The starting design was a 91-residue minibinder that lay with two helices against a largely helical site on its target, a DUF4404 family protein from an Anaerolineales bacterium. All structures and changes in binding described here came from computation, not experiment.

Target sequence: MNNQEIDQLLEKLKNEIEGIQPDDEKGQALLRELLADIRELLERAESKQAPASMLGRLQASIDHFEVTHPELTAALSSLSAILSNAGI

Starting design: SVAAVAAKKQTRRQLRQLYQQLKALLQQLRARRAASGSGRERRRLSPSERIARIWMLILQLLIALVEQFIAAEKRDVRRARAAGGEPPPDD

Predicted starting complex, target first:
């Protein structure tokens, strides 16, 4: 996938997150943070580095969405483990 | 060092496993939407449909991210092989 396609997906994701109905303000805020963190990771993917604050935000999203989307948050947990373990 | 090599091997395994997991999840979500008859009906833009679109977009972005991580890891192995002459493991 090229950078232009990635940018289009990021913009689409941003617009969909902003369209969430306000019955889960915590979830919407977590998705905004996840979008920003995914963007940052894509910008520096060759280094595979994540600051501790990002790992904390990933865990917050995992905890919030695990009850309703357990297979998806399992994938986020695997990502968090990779970022934490590999000298990333 | 031996510890650094072991960590890179585990990272490659974890990246491949995550890649397959993300691809399977995206396929599952696409199949669910096709089976549910999610069509062009505007009045059916329910909150659950929006959440499904959001996760499909997140999965596509995570797939792209993992592909870039795998490519970076392959460059690291090739660079290390050129320096040390060790044949890379198949992955």
């Amino acid at each position: 996938m090229n950078n232009q396609e990635i940018d289009q997906l990021l913009e689409k994701l941003k617009n969909e997150i902003e369209g969430i109905q306000p019955d889960d303000e915590k979830g919407q805020a977590l998705l905004r943070e996840l979008l920003a963190d995914i963007r940052e990771l894509l910008e520096r993917a060759e280094s595979k580095q994540a600051p501790a604050s990002m790992l904390g935000r990933l865990q917050a999203s995992i905890d919030h969405f695990e009850v309703t989307h357990p297979e998806l948050t399992a994938a986020l947990s695997s990502l968090s483990a990779i970022l934490s373990n590999a000298g990333i | 060092s031996v510890a650094a090599v072991a960590a890179k091997k585990q990272t490659r395994r974890q990246l491949r496993q995550l890649y397959q997991q993300l691809k399977a999840l995206l396929q599952q979500l696409r199949a669910r939407r096709a089976a549910s008859g999610s069509g062009r009906e505007r009045r059916r833009l329910s909150p659950s449909e929006r959440i499904a679109r959001i996760w499909m977009l997140i999965l596509q972005l995570l797939i792209a991210l993992v592909e870039q991580f795998i490519a970076a890891e392959k460059r690291d192995v090739r660079r290390a092989r050129a320096a040390g002459g060790e044949p890379p493991p198949d992955d």

Binder helix 2 supplied most of the interface. Its I54, L57, I58, L61 and L65 covered a hydrophobic surface including target L9, L13, L31 and L41. Salt bridges flanked this patch, joining binder R50 and R53 to target E16, and binder E73 and D76 to target K48. Helix 1 ran alongside target residues E71 to I82.

## Mutant 1: L18A/L25I/E73Q

Binder L18 rested on target A75, S78, L79 and I82, L25 touched target E71 and L72, and E73 paired with target K48. The mutant ranked about the same as the starting design, which remained the running best. A18 and I25 made only glancing contacts, and the salt bridge disappeared. The binder shifted, bringing its Q21 and L22 onto target I82, which may have compensated.

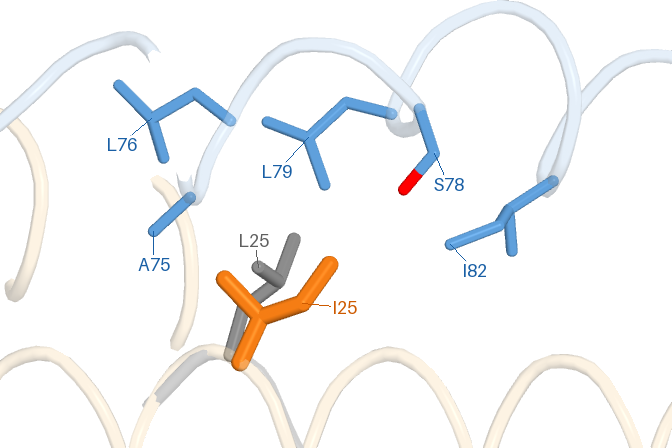
L25I near target A75, L76, L79 and I82, with the old binder overlaid on the new pose, the old side chain gray, the new one orange and target residues blue. In every panel, a dashed line is a polar contact in that particular model; the text goes by what most predictions agree on, which may be fewer bonds.

## Mutant 2: Q14E/R50K/F69R

Binder Q14 touched target I82, R50 engaged target E16, G19 and I20, and F69 lay against target A45, K48 and L83. Replacing all three left the ranking essentially unchanged. In a shifted pose, E14 had no lasting partner, K50 grazed target G19 and R69 met target Q49. New helix 1 contacts with target I82 and A86 possibly offset the losses.

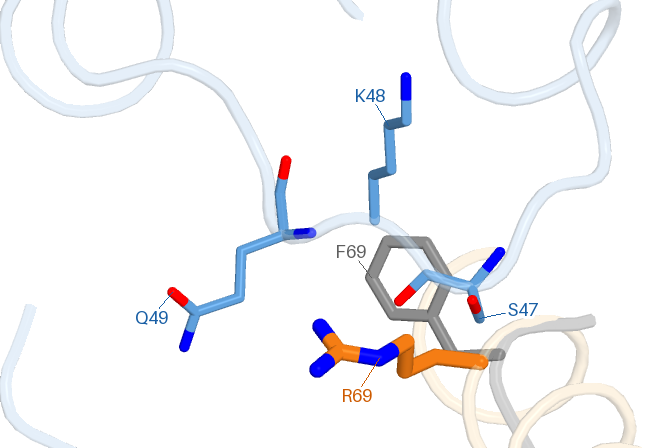
F69R beside target S47, K48 and Q49, with the old binder superimposed on the new pose.

## Mutant 3: Q68S

Binder Q68, on helix 2, leaned against target A45. Serine ranked level with it. The shorter side chain scarcely reached that alanine, suggesting that the contact contributed little.

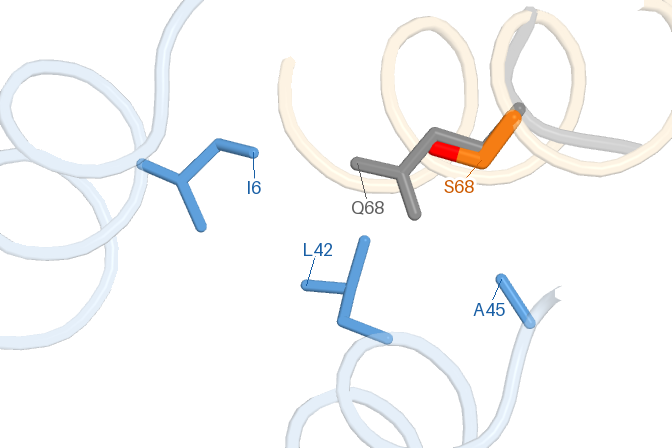
Q68S with target I6, L42 and A45.

## Mutant 4: I51V

Binder I51, early in helix 2, touched target I20. Trimming it to valine made no appreciable difference. V51 lost that contact and only brushed target H69, so this packing appeared dispensable.

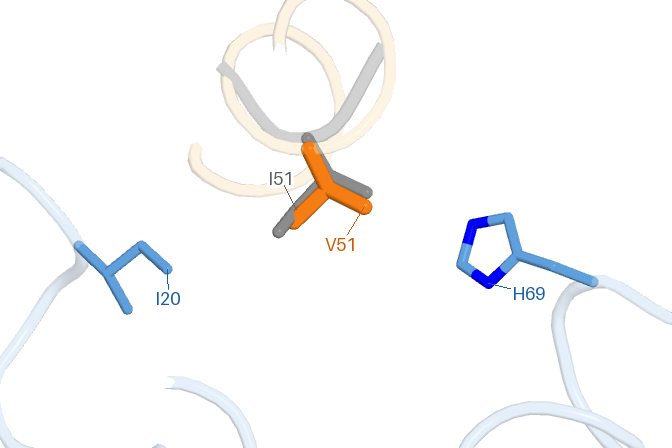
I51V with target I20 and H69.

## Mutant 5: L22F/A52V/A80R

Binder L22, on helix 1, only just reached target A75, while A52 and A80, on helix 2, had no consistent partners. This mutant ranked better and became the running best.

F22 settled against target A75 and L76, and V52 against target L72. Binder K8 and T11 also gained contact with target G87, although binder W55 left target H69 and L72. The larger hydrophobic side chains plausibly buried more of the target's nonpolar surface, whereas R80 placed a potentially repulsive charge near target K48. No mutation was tested alone, so the gain belonged to the set.

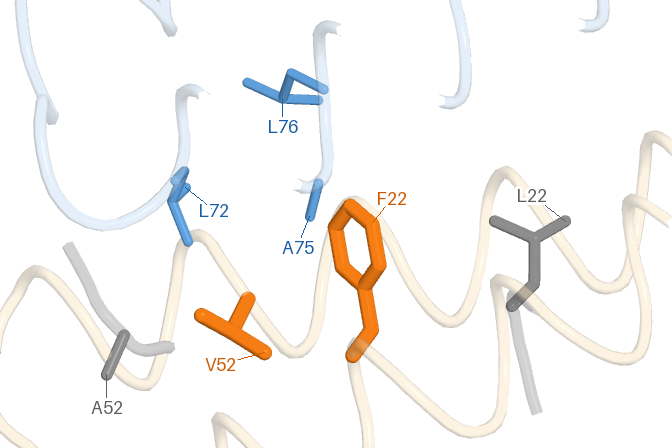
L22F and A52V with target L72, A75 and L76, the old binder overlaid on the new pose.

## Mutant 6: P47R

Binder P47 sat against target Q21 near the start of helix 2. Arginine ranked better and was carried forward with L22F/A52V/A80R as the new running best. R47 preserved the contact and added a hydrogen bond to the same glutamine. A long side chain able to donate hydrogen bonds probably suited this polar loop residue better than proline did.

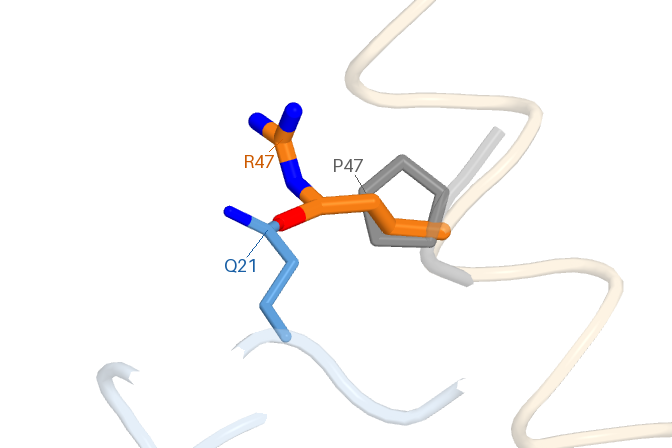
P47R beside target Q21.

## Mutant 7: R47K/L57V/Q68D

Binder R47 hydrogen-bonded to target Q21, L57 covered target K12 and L13, and Q68 bonded to the backbone of target L42. The combination ranked on a par with the running best and was not kept. K47 traded the hydrogen bond for a salt bridge to target D23, V57 retained its neighbours and added target L9, and D68 lost the backbone bond. These gains and losses may have cancelled.

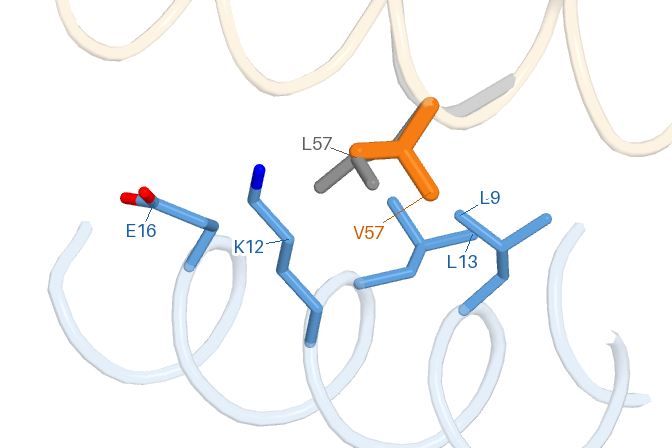
L57V among target L9, K12, L13 and E16.

## Mutant 8: Q14T/L15D/L62Y

Binder Q14 and L15 both lay against target I82, and binder L62 met target L58. The mutant ranked far worse and was discarded.

T14 still touched target I82, but D15 hardly did, and Y62 lay against target I88 instead of L58. The pose moved, and helix 1 lost contacts with target A75 and G87. Aspartate beside a hydrophobic surface may have been costly to strip of water, and tyrosine may have been too bulky for the leucine's space. Their effects could not be separated.

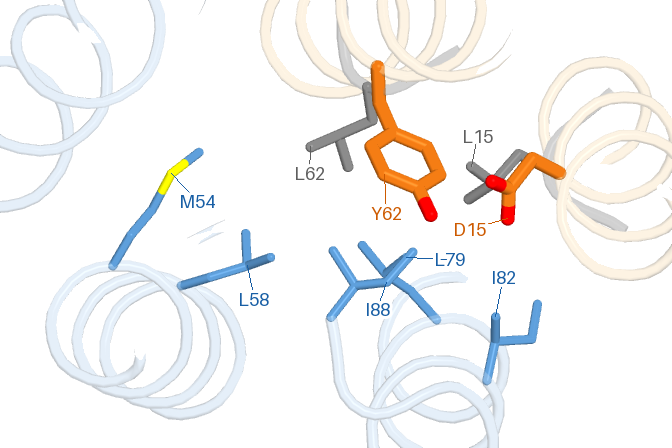
L62Y and L15D with target M54, L58, L79, I82 and I88.

## Mutant 9: I51A

In the running best, binder I51 nestled among target I20, F65, H69 and L72. Alanine ranked neither better nor worse. It kept all those neighbours except I20, again suggesting that bulk here was unnecessary.

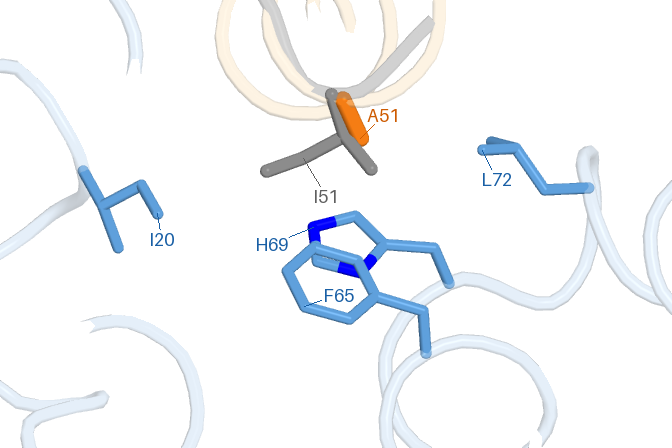
I51A among target I20, F65, H69 and L72.

## Mutant 10: R47N

Binder R47, the hydrogen-bonding partner of target Q21, became asparagine. The ranking hardly moved. N47 maintained contact without the bond, so that bond alone was unlikely to explain the gain from P47R. Replacing proline with a polar residue may have mattered more, though the contacts did not settle this.

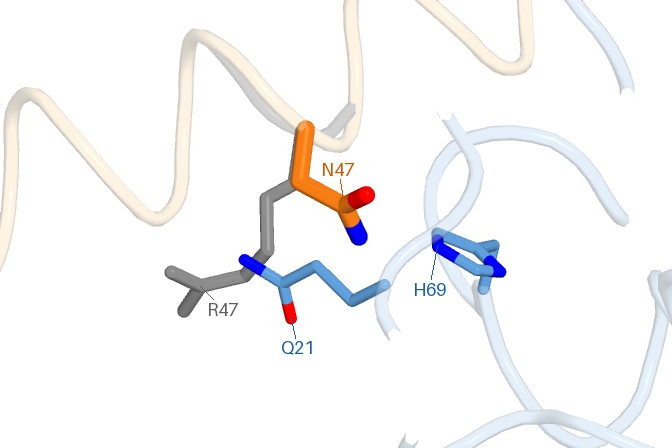
R47N with target Q21 and H69.

## Mutant 11: R50N/R53K/A64V

Binder R50 and R53 both formed salt bridges with target E16, and A64 touched target I6. This mutant also ranked alongside the running best. Neither N50 nor K53 held a stable contact, while V64 reached target M1 as well as I6. The lost bridges were perhaps worth little, or were balanced by new ones from binder R32 and R44 to target E71.

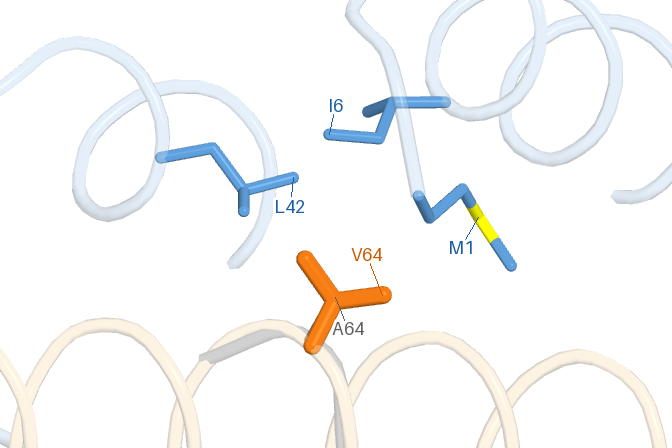
A64V with target M1, I6 and L42.

## Mutant 12: I51Y

Tyrosine replaced binder I51 amid target I20, F65, H69 and L72. No clear change in rank followed. Y51 gave up target L72 but hydrogen-bonded to target D24. Since alanine and tyrosine were both tolerated, the site seemed indifferent to size.

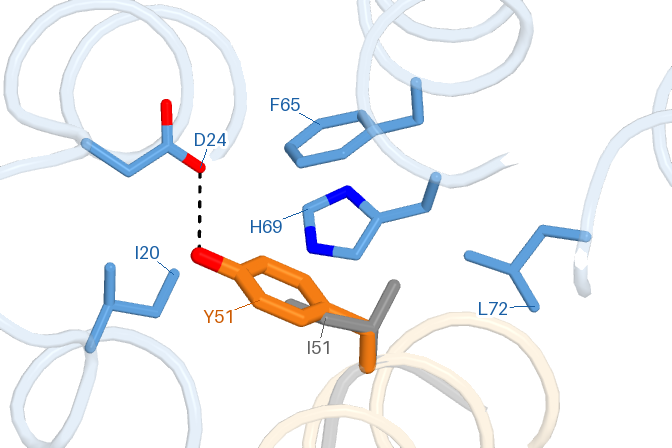
I51Y with target I20, D24, F65, H69 and L72.

## Mutant 13: D76W

Binder D76, late in helix 2, formed a salt bridge with target K48. Tryptophan ranked much the same. It only skimmed the lysine, which paired with binder D90 instead, possibly making up for the lost bridge.

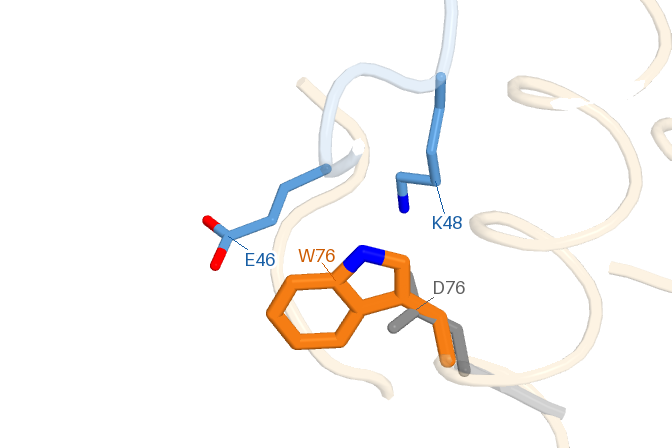
D76W near target E46 and K48.

## Mutant 14: F22M

The ring of binder F22 covered target A75 and L76. With methionine, the ranking held steady. M22 lay against target L72 and A75, suggesting that a flexible hydrophobic chain could stand in for the ring.

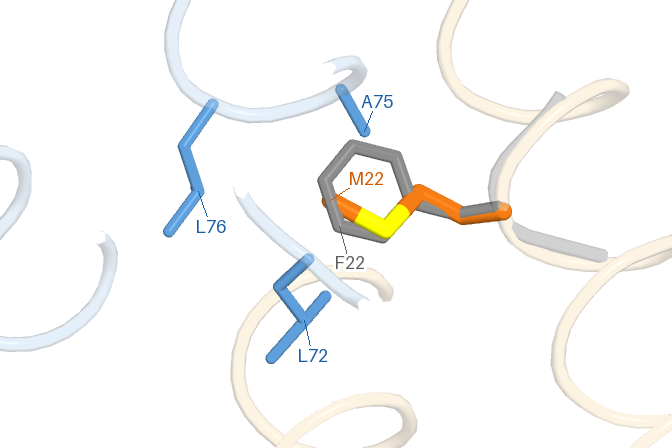
F22M with target L72, A75 and L76.

## Mutant 15: F22Y/R53N/L61I

Binder F22 touched target A75 and L76, R53 paired with target E16, and L61 sat among target L9, L10 and I38. Together the mutations ranked about even with the running best. Y22 hydrogen-bonded to the backbone of target A75 and L76, N53 lost the salt bridge, and I61 kept the leucine's partners. Largely preserved hydrophobic packing may explain the tolerance.

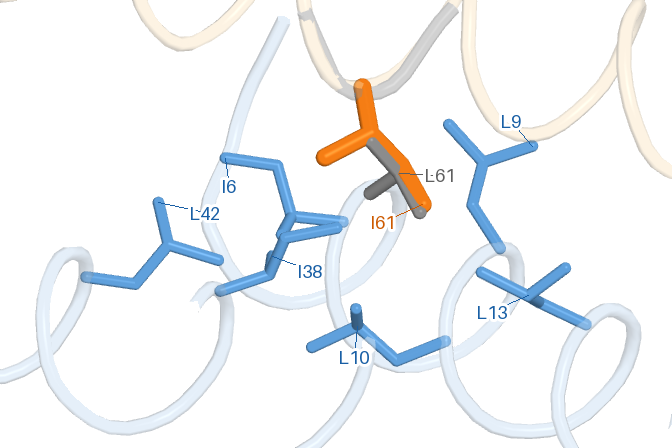
L61I among target I6, L9, L10, L13, I38 and L42.

## Mutant 16: L18I/R50G/I54V

Binder L18 contacted target A75, S78, L79 and I82, R50 engaged target E16, G19 and I20, and I54 met target L13, E16, I17, I20 and L31. The ranking was again little changed. I18 lost target A75, G50 lost the arginine's polar bonds, and V54 retained only target E16 and L31. New contacts, including a hydrogen bond from binder Q21 to target S78, did not fully explain why these losses cost so little.

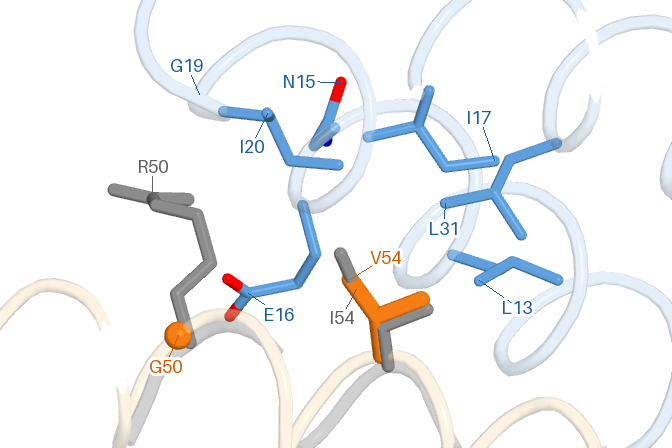
I54V and R50G with target L13, E16, I17, G19, I20 and L31.

## The final design and the target's preferences

The best design overall was mutant 6, carrying L22F/P47R/A52V/A80R. It ranked far better than the starting design, and its interface was predicted with confidence.

Final design: SVAAVAAKKQTRRQLRQLYQQFKALLQQLRARRAASGSGRERRRLSRSERIVRIWMLILQLLIALVEQFIAAEKRDVRRRRAAGGEPPPDD

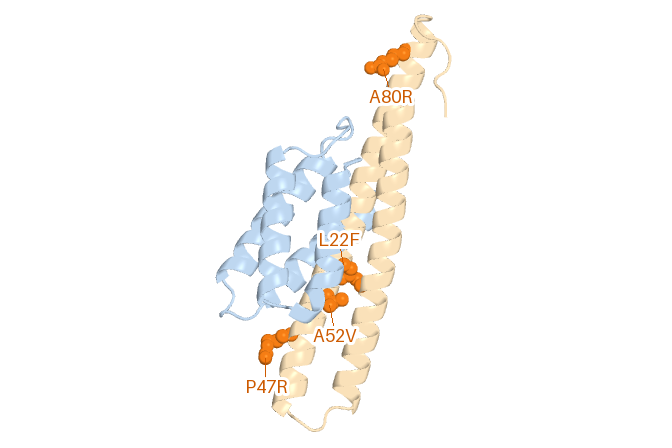
The final complex, with the target pale blue, the binder pale orange and side chains that differ from the start as orange spheres.

The predictions favored a broad hydrophobic face on helix 2, built from binder I54, W55, L57, I58, L61, L62 and L65 and supported by L15 and L18 on helix 1. The roles of W55, I58 and L65 rested on modelled contacts alone, while conservative substitutions at 54, 57 and 61 were tolerated in combinations. Predicted binding improved with the set that placed larger nonpolar residues at binder positions 22 and 52, facing target L72, A75 and L76, and methionine served about as well as phenylalanine at 22. At binder position 47, beside target Q21, arginine was favored over proline, and asparagine did similarly.

Side-chain size at binder position 51 and individual salt bridges to target E16 and K48 appeared to matter little. The change the predictions clearly disfavored was the combination that put a charge at binder position 15 and a bulky, polar aromatic at 62, so leucine remained the best-supported choice at both.